Student: What is the target, and where does the binder sit on it?

Tutor: It is an Rrf2 family transcriptional regulator, or possibly one domain of it. The site is mostly helical, with a short stretch of loop. Every structure and outcome we discuss is computed, not measured.

Student: Here is the target sequence: MKFTKATNYALHTMLMLVTDSSVKPIGVQQLAEAQQVSPTYLSKILTRLVKAGMIESVSGANGGYRLSRNKDDITFLDIIHAIEGTNSLFECDFVHGSECLIQAVMREAEEKMESHLKNTKLVDLAQKQAQI

And the starting binder, our first parent sequence: DHMILRVANMIMKKYGLKDTPAERQLITDLADLVQQGVKDEESPEFIVDLALDLIQDWAKAQGMSDKEAAKLRRDLRPVILDMIQTYRPIFNQ

This is the structural model for those sequences.
């Protein structure tokens, strides 16, 4: 089980936006420099988050990104789905057309992970970071 | 990196794009995007979809309708995917 670096960029970007106490948008150049990633590449990743309704692009001199208003329930799973999609992270080539006990164990583990990530709110992590 | 630019020029020639500042910027941005995705070891399918997002947004900025830009994206997907899969070892040198 391995998440992409794109998912990591999206998660860190969302944390940066949540921890910024101002409501001012943050430009893509600043977000990209903090992560040492191509601004063009990051911009396309952030567009997926815009389409998923978690952030908004604000027009202006360079355009910026900020959290969508009234989106206090953004979870880690929401961000992961926006980047990776909703397909199962486990695939078993063992015994096509029949479920096996090994696949059942792996599916249960995936469901537990997804349940945890679905219940992990981004704002709760930002509050923990502020207490450090 | 000349291979990234060569491939991008092939796509532009196939679809009749001209050598304007906007098209040169698209080529530069496309090359940079693909290079980042290869460096990060992302799947070709993931890189292709981001590249197509870039191309589709560029096409709309050039005045293509949503329908025309979506058709361009659909037509280019297999071409760009094959390009990335064919030249991926070269990009990692």
């Amino acid at each position: 089980m391995k998440f992409t670096k794109a998912t990591n960029y999206a998660l860190h970007t969302m944390l940066m936006l949540v921890t910024d106490s101002s409501v001012k948008p943050i430009g893509v150049q600043q977000l990209a420099e903090a992560q040492q990633v191509s601004p063009t590449y990051l911009s396309k990743i952030l567009t997926r988050l815009v389409k998923a309704g978690m952030i908004e692009s604000v027009s202006g001199a360079n355009g910026g990104y900020r959290l969508s208003r009234n989106k206090d329930d953004i979870t880690f799973l929401d961000i992961i789905h926006a980047i990776e999609g909703t397909n199962s992270l486990f695939e078993c080539d063992f015994v096509h057309g029949s479920e096996c006990l090994i696949q059942a164990v792996m599916r249960e583990a995936e469901e537990k992970m997804e349940s945890h990530l679905k219940n992990t709110k981004l704002v709760d992590l930002a509050q923990k970071q502020a207490q450090i | 990196d000349h291979m990234i630019l060569r491939v991008a020029n092939m796509i532009m020639k196939k679809y009749g794009l001209k050598d304007t500042p906007a098209e040169r910027q698209l080529i530069t941005d496309l090359a940079d995007l693909v290079q980042q995705g290869v460096k990060d070891e992302e799947s070709p399918e993931f890189i292709v979809d981001l590249a197509l997002d870039l191309i589709q947004d560029w096409a709309k900025a050039q005045g293509m309708s949503d329908k025309e830009a979506a058709k361009l994206r659909r037509d280019l997907r297999p071409v760009i995917l094959d390009m990335i899969q064919t030249y991926r070892p070269i990009f990692n040198q």

Which residues make up the site?

Tutor: The target offers Lys5, Ala6, Tyr9, Thr40, Tyr41, Lys44, Ile45, Arg48 and Ile83 from helices, and Val37 and Ser38 from a loop. The binder faces them mainly with its second and third helices.

Student: Binder Glu42, in the loop between those helices, touches target Thr4 and hydrogen-bonds to the backbone of Ala6. Asp57, in helix 3, forms a salt bridge with target Lys44. Is the binder improved by E42V/D57S?

Tutor: It appears not; predicted binding worsens sharply, and no reliable pose emerges. Valine's side chain cannot hydrogen-bond and serine has no charge, so either loss could matter.

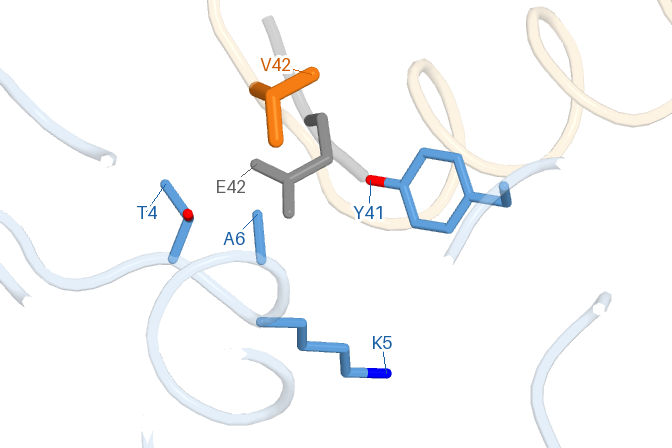
E42V near target Thr4, Lys5, Ala6 and Tyr41, with the old side chain gray, the new one orange and target residues blue. In every panel, a dashed line is a polar contact in that particular model; the text counts only contacts that most of the models share.

Student: In binder helix 3, Leu50 rests against target Tyr41 and Lys44, while Asp53 only grazes Lys44 and Arg48. What happens with L50K/D53G?

Tutor: Predicted binding falls steeply, and the binder's placement becomes uncertain. Lysine may be repelled by this positive patch, and glycine may weaken the helix.

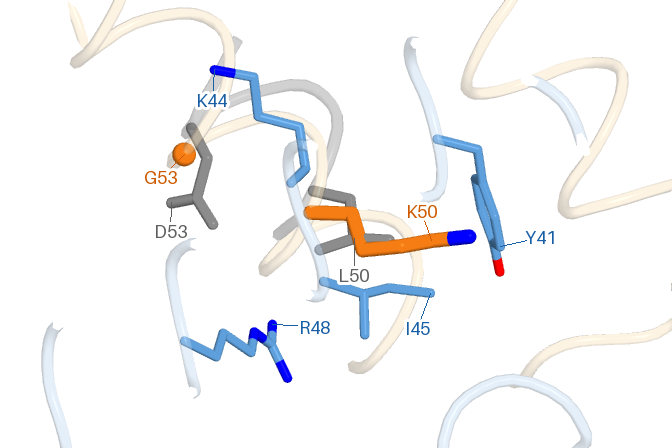
L50K/D53G laid onto the parent's pose, beside target Tyr41, Lys44, Ile45 and Arg48.

Student: In helix 2, binder Gln36 contacts target Val37, Ser38 and Tyr41, hydrogen-bonding to the Ser38 backbone. Asp40 touches target Lys5 and hydrogen-bonds to Tyr9. Is Q36W/D40Y a help, a hindrance or neither?

Tutor: A large predicted hindrance, with no dependable pose. Two bulky rings probably fit poorly where smaller polar groups make hydrogen bonds.

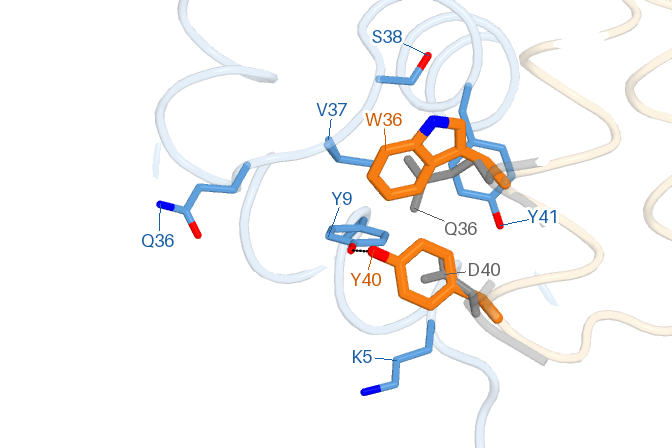
Q36W/D40Y with target Lys5, Tyr9, Gln36, Val37, Ser38 and Tyr41.

Student: Binder Phe46, in helix 3, lies against target Ala6, Arg48 and Ile83, a turn from Leu50 on target Tyr41 and Lys44. Does F46L/L50V improve things?

Tutor: It appears not; the prediction is far worse and yields no convincing complex. Both mutations stay hydrophobic but shrink, which suggests that size and shape matter at one or both positions.

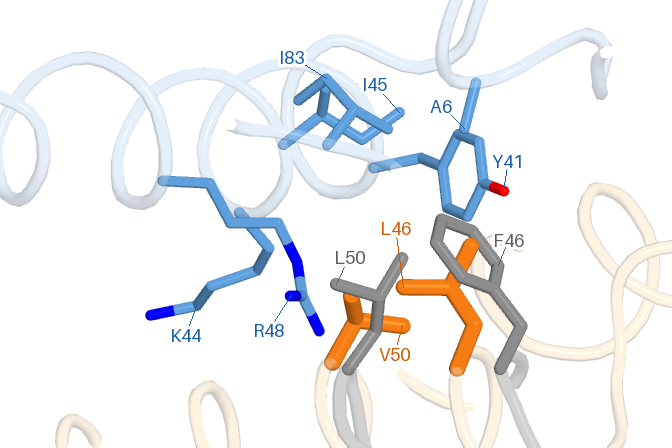
F46L/L50V with target Ala6, Tyr41, Lys44, Ile45, Arg48 and Ile83.

Student: Binder Gly37, in helix 2, just brushes target Tyr41. Suppose I introduce G37V/F46L, again replacing the ring on target Ala6, Arg48 and Ile83?

Tutor: Expected binding drops greatly, with no settled pose. F46L is common to this design and the previous one, but valine could also crowd the space that glycine leaves.

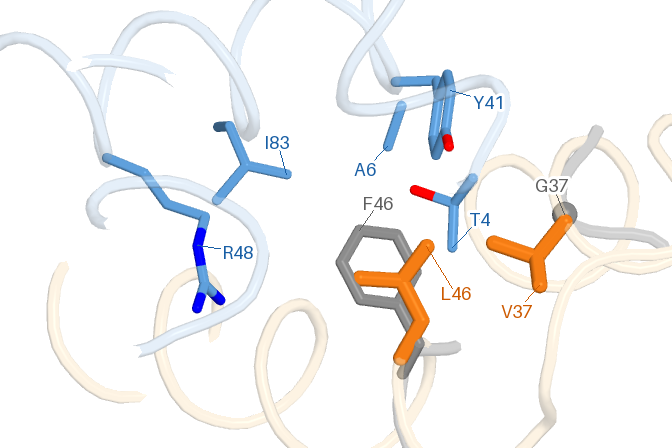
G37V/F46L with target Thr4, Ala6, Tyr41, Arg48 and Ile83.

Student: Binder Gln36 bonds to the target Ser38 backbone, and Leu54, in helix 3, meets target Thr40 and Lys44. What is your verdict on Q36L/L54I?

Tutor: A severe hindrance in the prediction, which cannot place the binder with confidence. Leucine cannot make glutamine's hydrogen bond, though isoleucine's different branching may contribute too.

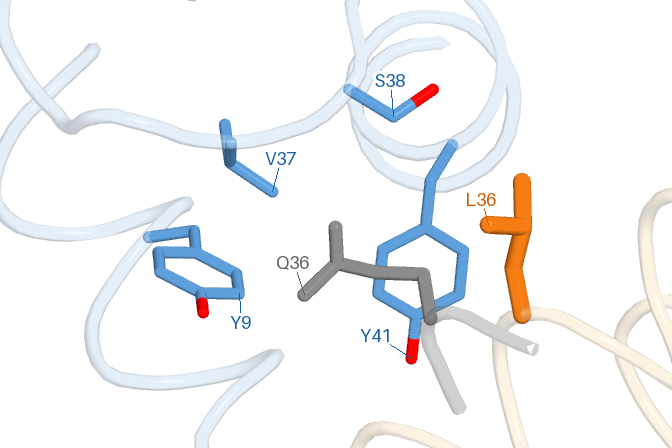
Q36L with target Tyr9, Val37, Ser38 and Tyr41.

Student: Back to binder Glu42, by target Thr4 and Ala6, and Asp57, paired with target Lys44. Is E42D/D57M an improvement?

Tutor: It appears not; modelled binding is far poorer, and the pose is unreliable. Aspartate keeps the charge with less reach, while methionine cannot form the salt bridge. This design cannot separate the two effects.

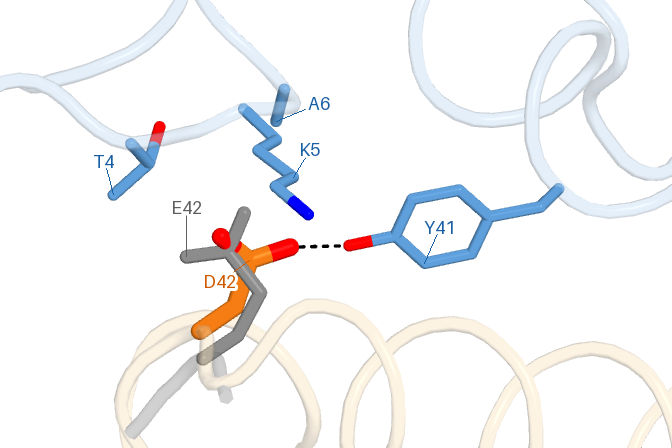
E42D with target Thr4, Lys5, Ala6 and Tyr41.

Student: Binder Asp32, in helix 2, hydrogen-bonds to target Ser38, and Leu50 covers Tyr41 and Lys44. What does D32S/L50E do?

Tutor: Predicted binding decreases heavily, leaving no trustworthy pose. Glutamate might seem suited to a lysine neighbor, but Leu50 probably supplies nonpolar packing that a charged group cannot. Serine may also fall short of target Ser38.

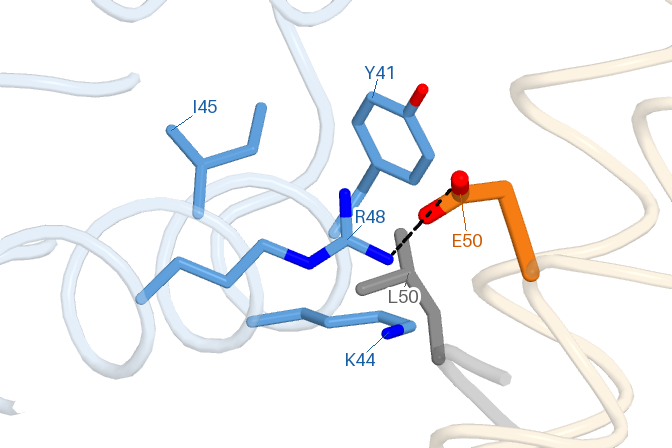
L50E with target Tyr41, Lys44, Ile45 and Arg48.

Student: Binder Asp40 touches target Lys5 and bonds to Tyr9, while Asp49, in helix 3, hardly reaches target Arg48. Would D40L/D49E help or hinder?

Tutor: It is predicted to hinder. Leu40 contacts target Lys5, Tyr9 and Tyr41 but makes no hydrogen bond, and Glu49 stays marginal. Binder Glu42 gains contact with target Lys5 and a bond to Tyr41, and Leu50 reaches Arg48. Those gains apparently do not make up for losing Asp40's polar group.

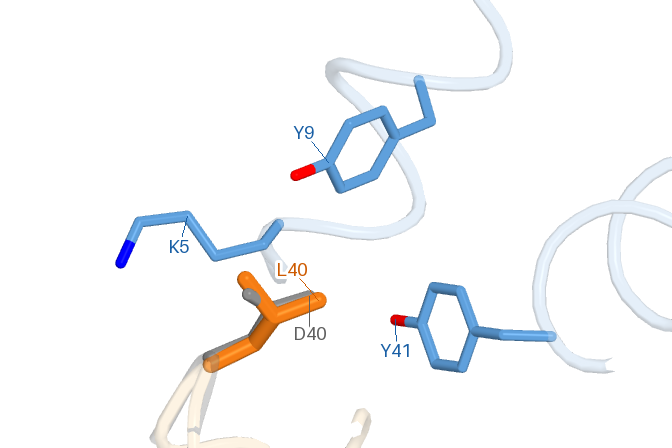
D40L with target Lys5, Tyr9 and Tyr41.

Student: Binder Met3, in helix 1, has no lasting target contact, whereas Phe46 meets target Ala6, Arg48 and Ile83. Is the binder improved by M3E/F46S?

Tutor: It appears not; predicted binding worsens. Glu3 stays clear of the target, and Ser46 only skims target Thr4. Losing the ring's packing is the likelier cause.

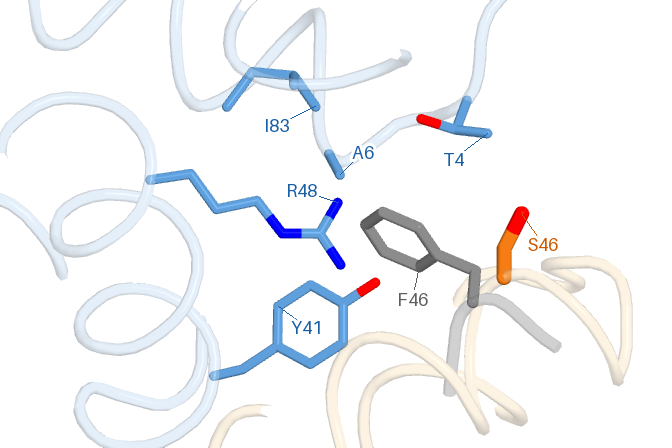
F46S with target Thr4, Ala6, Tyr41, Arg48 and Ile83.

Student: Neither binder Met3 nor Pro89, in helix 4, keeps in contact with the target. What happens if I introduce M3Q/P89E?

Tutor: Predicted binding increases, and this design becomes the parent sequence. Neither new residue makes steady contact. Binder Asp32 gains a hydrogen bond to target Thr40, while Leu33 and Leu54 lose touch with it. Removing a proline might steady the helix, but the contacts do not clearly explain the gain.

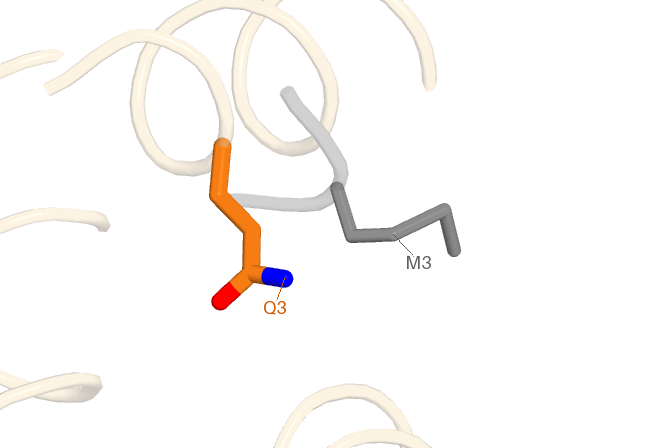
M3Q, with the old binder laid onto the new pose and no target residue near enough to draw.

Student: In this parent, binder Phe46 rests on target Ala6, and Leu54 on target Lys44. Your verdict on F46D/L54W?

Tutor: A major predicted hindrance. Asp46 forms a salt bridge with target Lys2, and Trp54 contacts Thr40 and Lys44. Among other shifts, binder Glu42 loses target Thr4 and its bond to the Ala6 backbone. The new salt bridge may be poor compensation for the ring, or tryptophan may push the interface out of position.

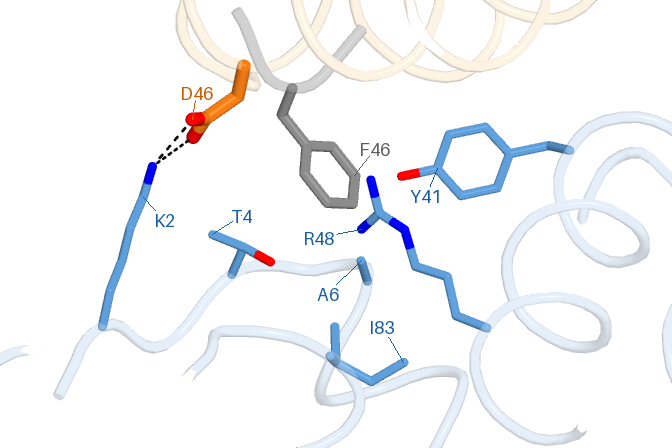
F46D with target Lys2, Thr4, Ala6, Tyr41, Arg48 and Ile83.

Student: Binder Gln36 still bonds to the target Ser38 backbone, and Gly37 sits just within reach of Tyr41. Does Q36L/G37V make a better binder?

Tutor: It appears not; computed binding is much worse, with no credible pose. Each mutation has already appeared in a poor design, though never alone. The lost hydrogen bond and added bulk are both plausible causes.

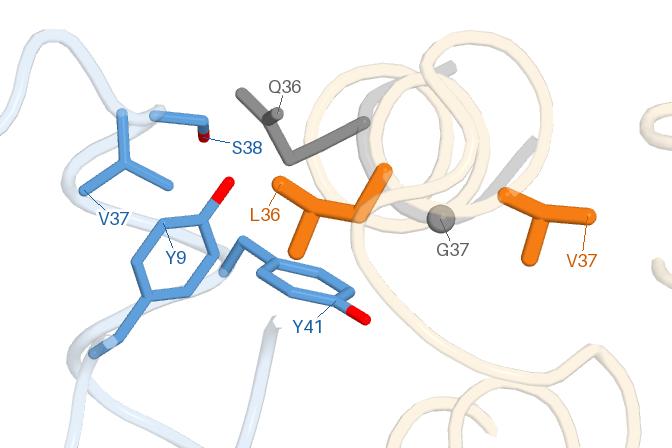
Q36L/G37V laid onto the parent's pose, beside target Tyr9, Val37, Ser38 and Tyr41.

Student: Binder Glu42 now touches target Thr4 and bonds to the backbone of both Lys5 and Ala6. Leu50 remains on target Tyr41 and Lys44. What follows from E42W/L50M?

Tutor: Predicted binding plunges, and no pose is convincing. Methionine is a fairly mild substitute, so I suspect tryptophan, which cannot accept those backbone hydrogen bonds.

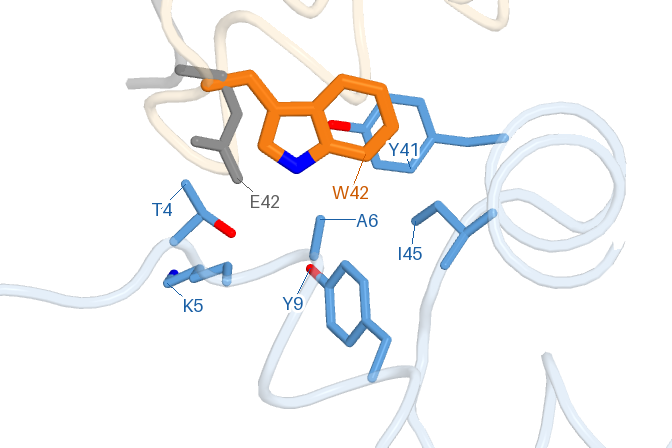
E42W laid onto the parent's pose, beside target Thr4, Lys5, Ala6, Tyr9, Tyr41 and Ile45.

Student: Binder Glu42 has those same contacts, and Tyr87, in helix 4, has no steady ones. Is E42D/Y87F a help, a hindrance or neither?

Tutor: A predicted help, giving a new parent sequence. Asp42 hydrogen-bonds to target Tyr41 instead of the backbone, Phe87 stays off the interface, and binder Phe46 and Leu50 both gain target Ile45. The shorter acid may let helix 3 settle more snugly, although Phe87 could act through the fold. This also casts suspicion on D57M in the earlier E42D design, though that had a different parent.

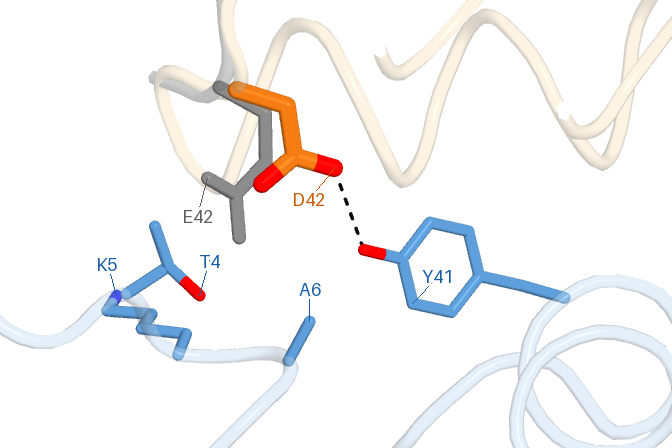
E42D with target Thr4, Lys5, Ala6 and Tyr41.

Student: Binder Asp29, in helix 2, now makes only glancing contact with target Thr40, while Leu50 spans Tyr41, Lys44, Ile45 and Arg48. Is the binder improved by D29Y/L50D?

Tutor: It appears not; predicted binding worsens greatly, and the pose is uncertain. Aspartate probably cannot replace leucine's nonpolar packing, though the tyrosine's effect is unknown.

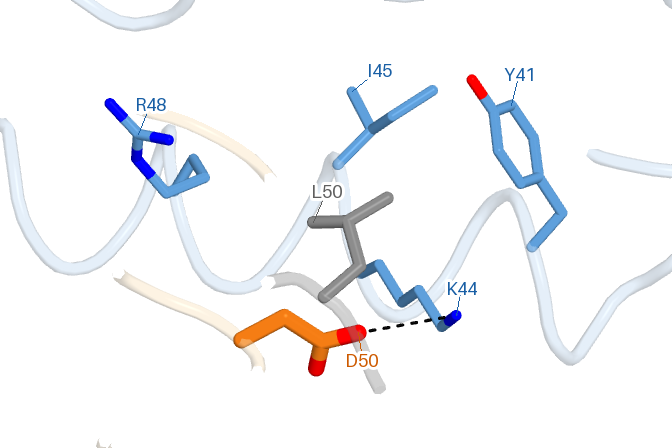
L50D with target Tyr41, Lys44, Ile45 and Arg48.

Student: Which design is best overall?

Tutor: The one carrying M3Q/E42D/Y87F/P89E. It is predicted to bind far better than the start, with a confidently modelled interface.

Its sequence is: DHQILRVANMIMKKYGLKDTPAERQLITDLADLVQQGVKDEDSPEFIVDLALDLIQDWAKAQGMSDKEAAKLRRDLRPVILDMIQTFREIFNQ

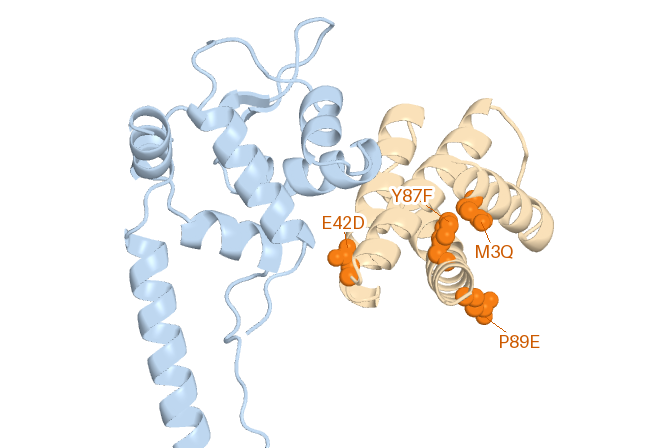
The final complex, with the target pale blue, the binder pale orange and the side chains that differ from the start as orange spheres.

Student: So what does this target want from a binder?

Tutor: The predictions favor polar anchors around a hydrophobic patch. On helix 2, Asp32 bonds to target Ser38 and Thr40, Gln36 to Tyr9 and the Ser38 backbone, and Asp40 to Tyr9 and Lys5. In the loop, an acid suits position 42, with aspartate reaching target Tyr41. On helix 3, Asp57 pairs with target Lys44.

Between these anchors, binder Phe46 covers target Ala6, Ile45 and Arg48, and Leu50 covers Tyr41, Lys44, Ile45 and Arg48, with Leu33 and Leu54 also packing against Lys44.

The predictions disfavor shrinking or charging positions 46 and 50, replacing the anchors with nonpolar or bulky groups, and putting valine at 37. Because every design pairs two mutations, these preferences are inferences rather than isolated effects.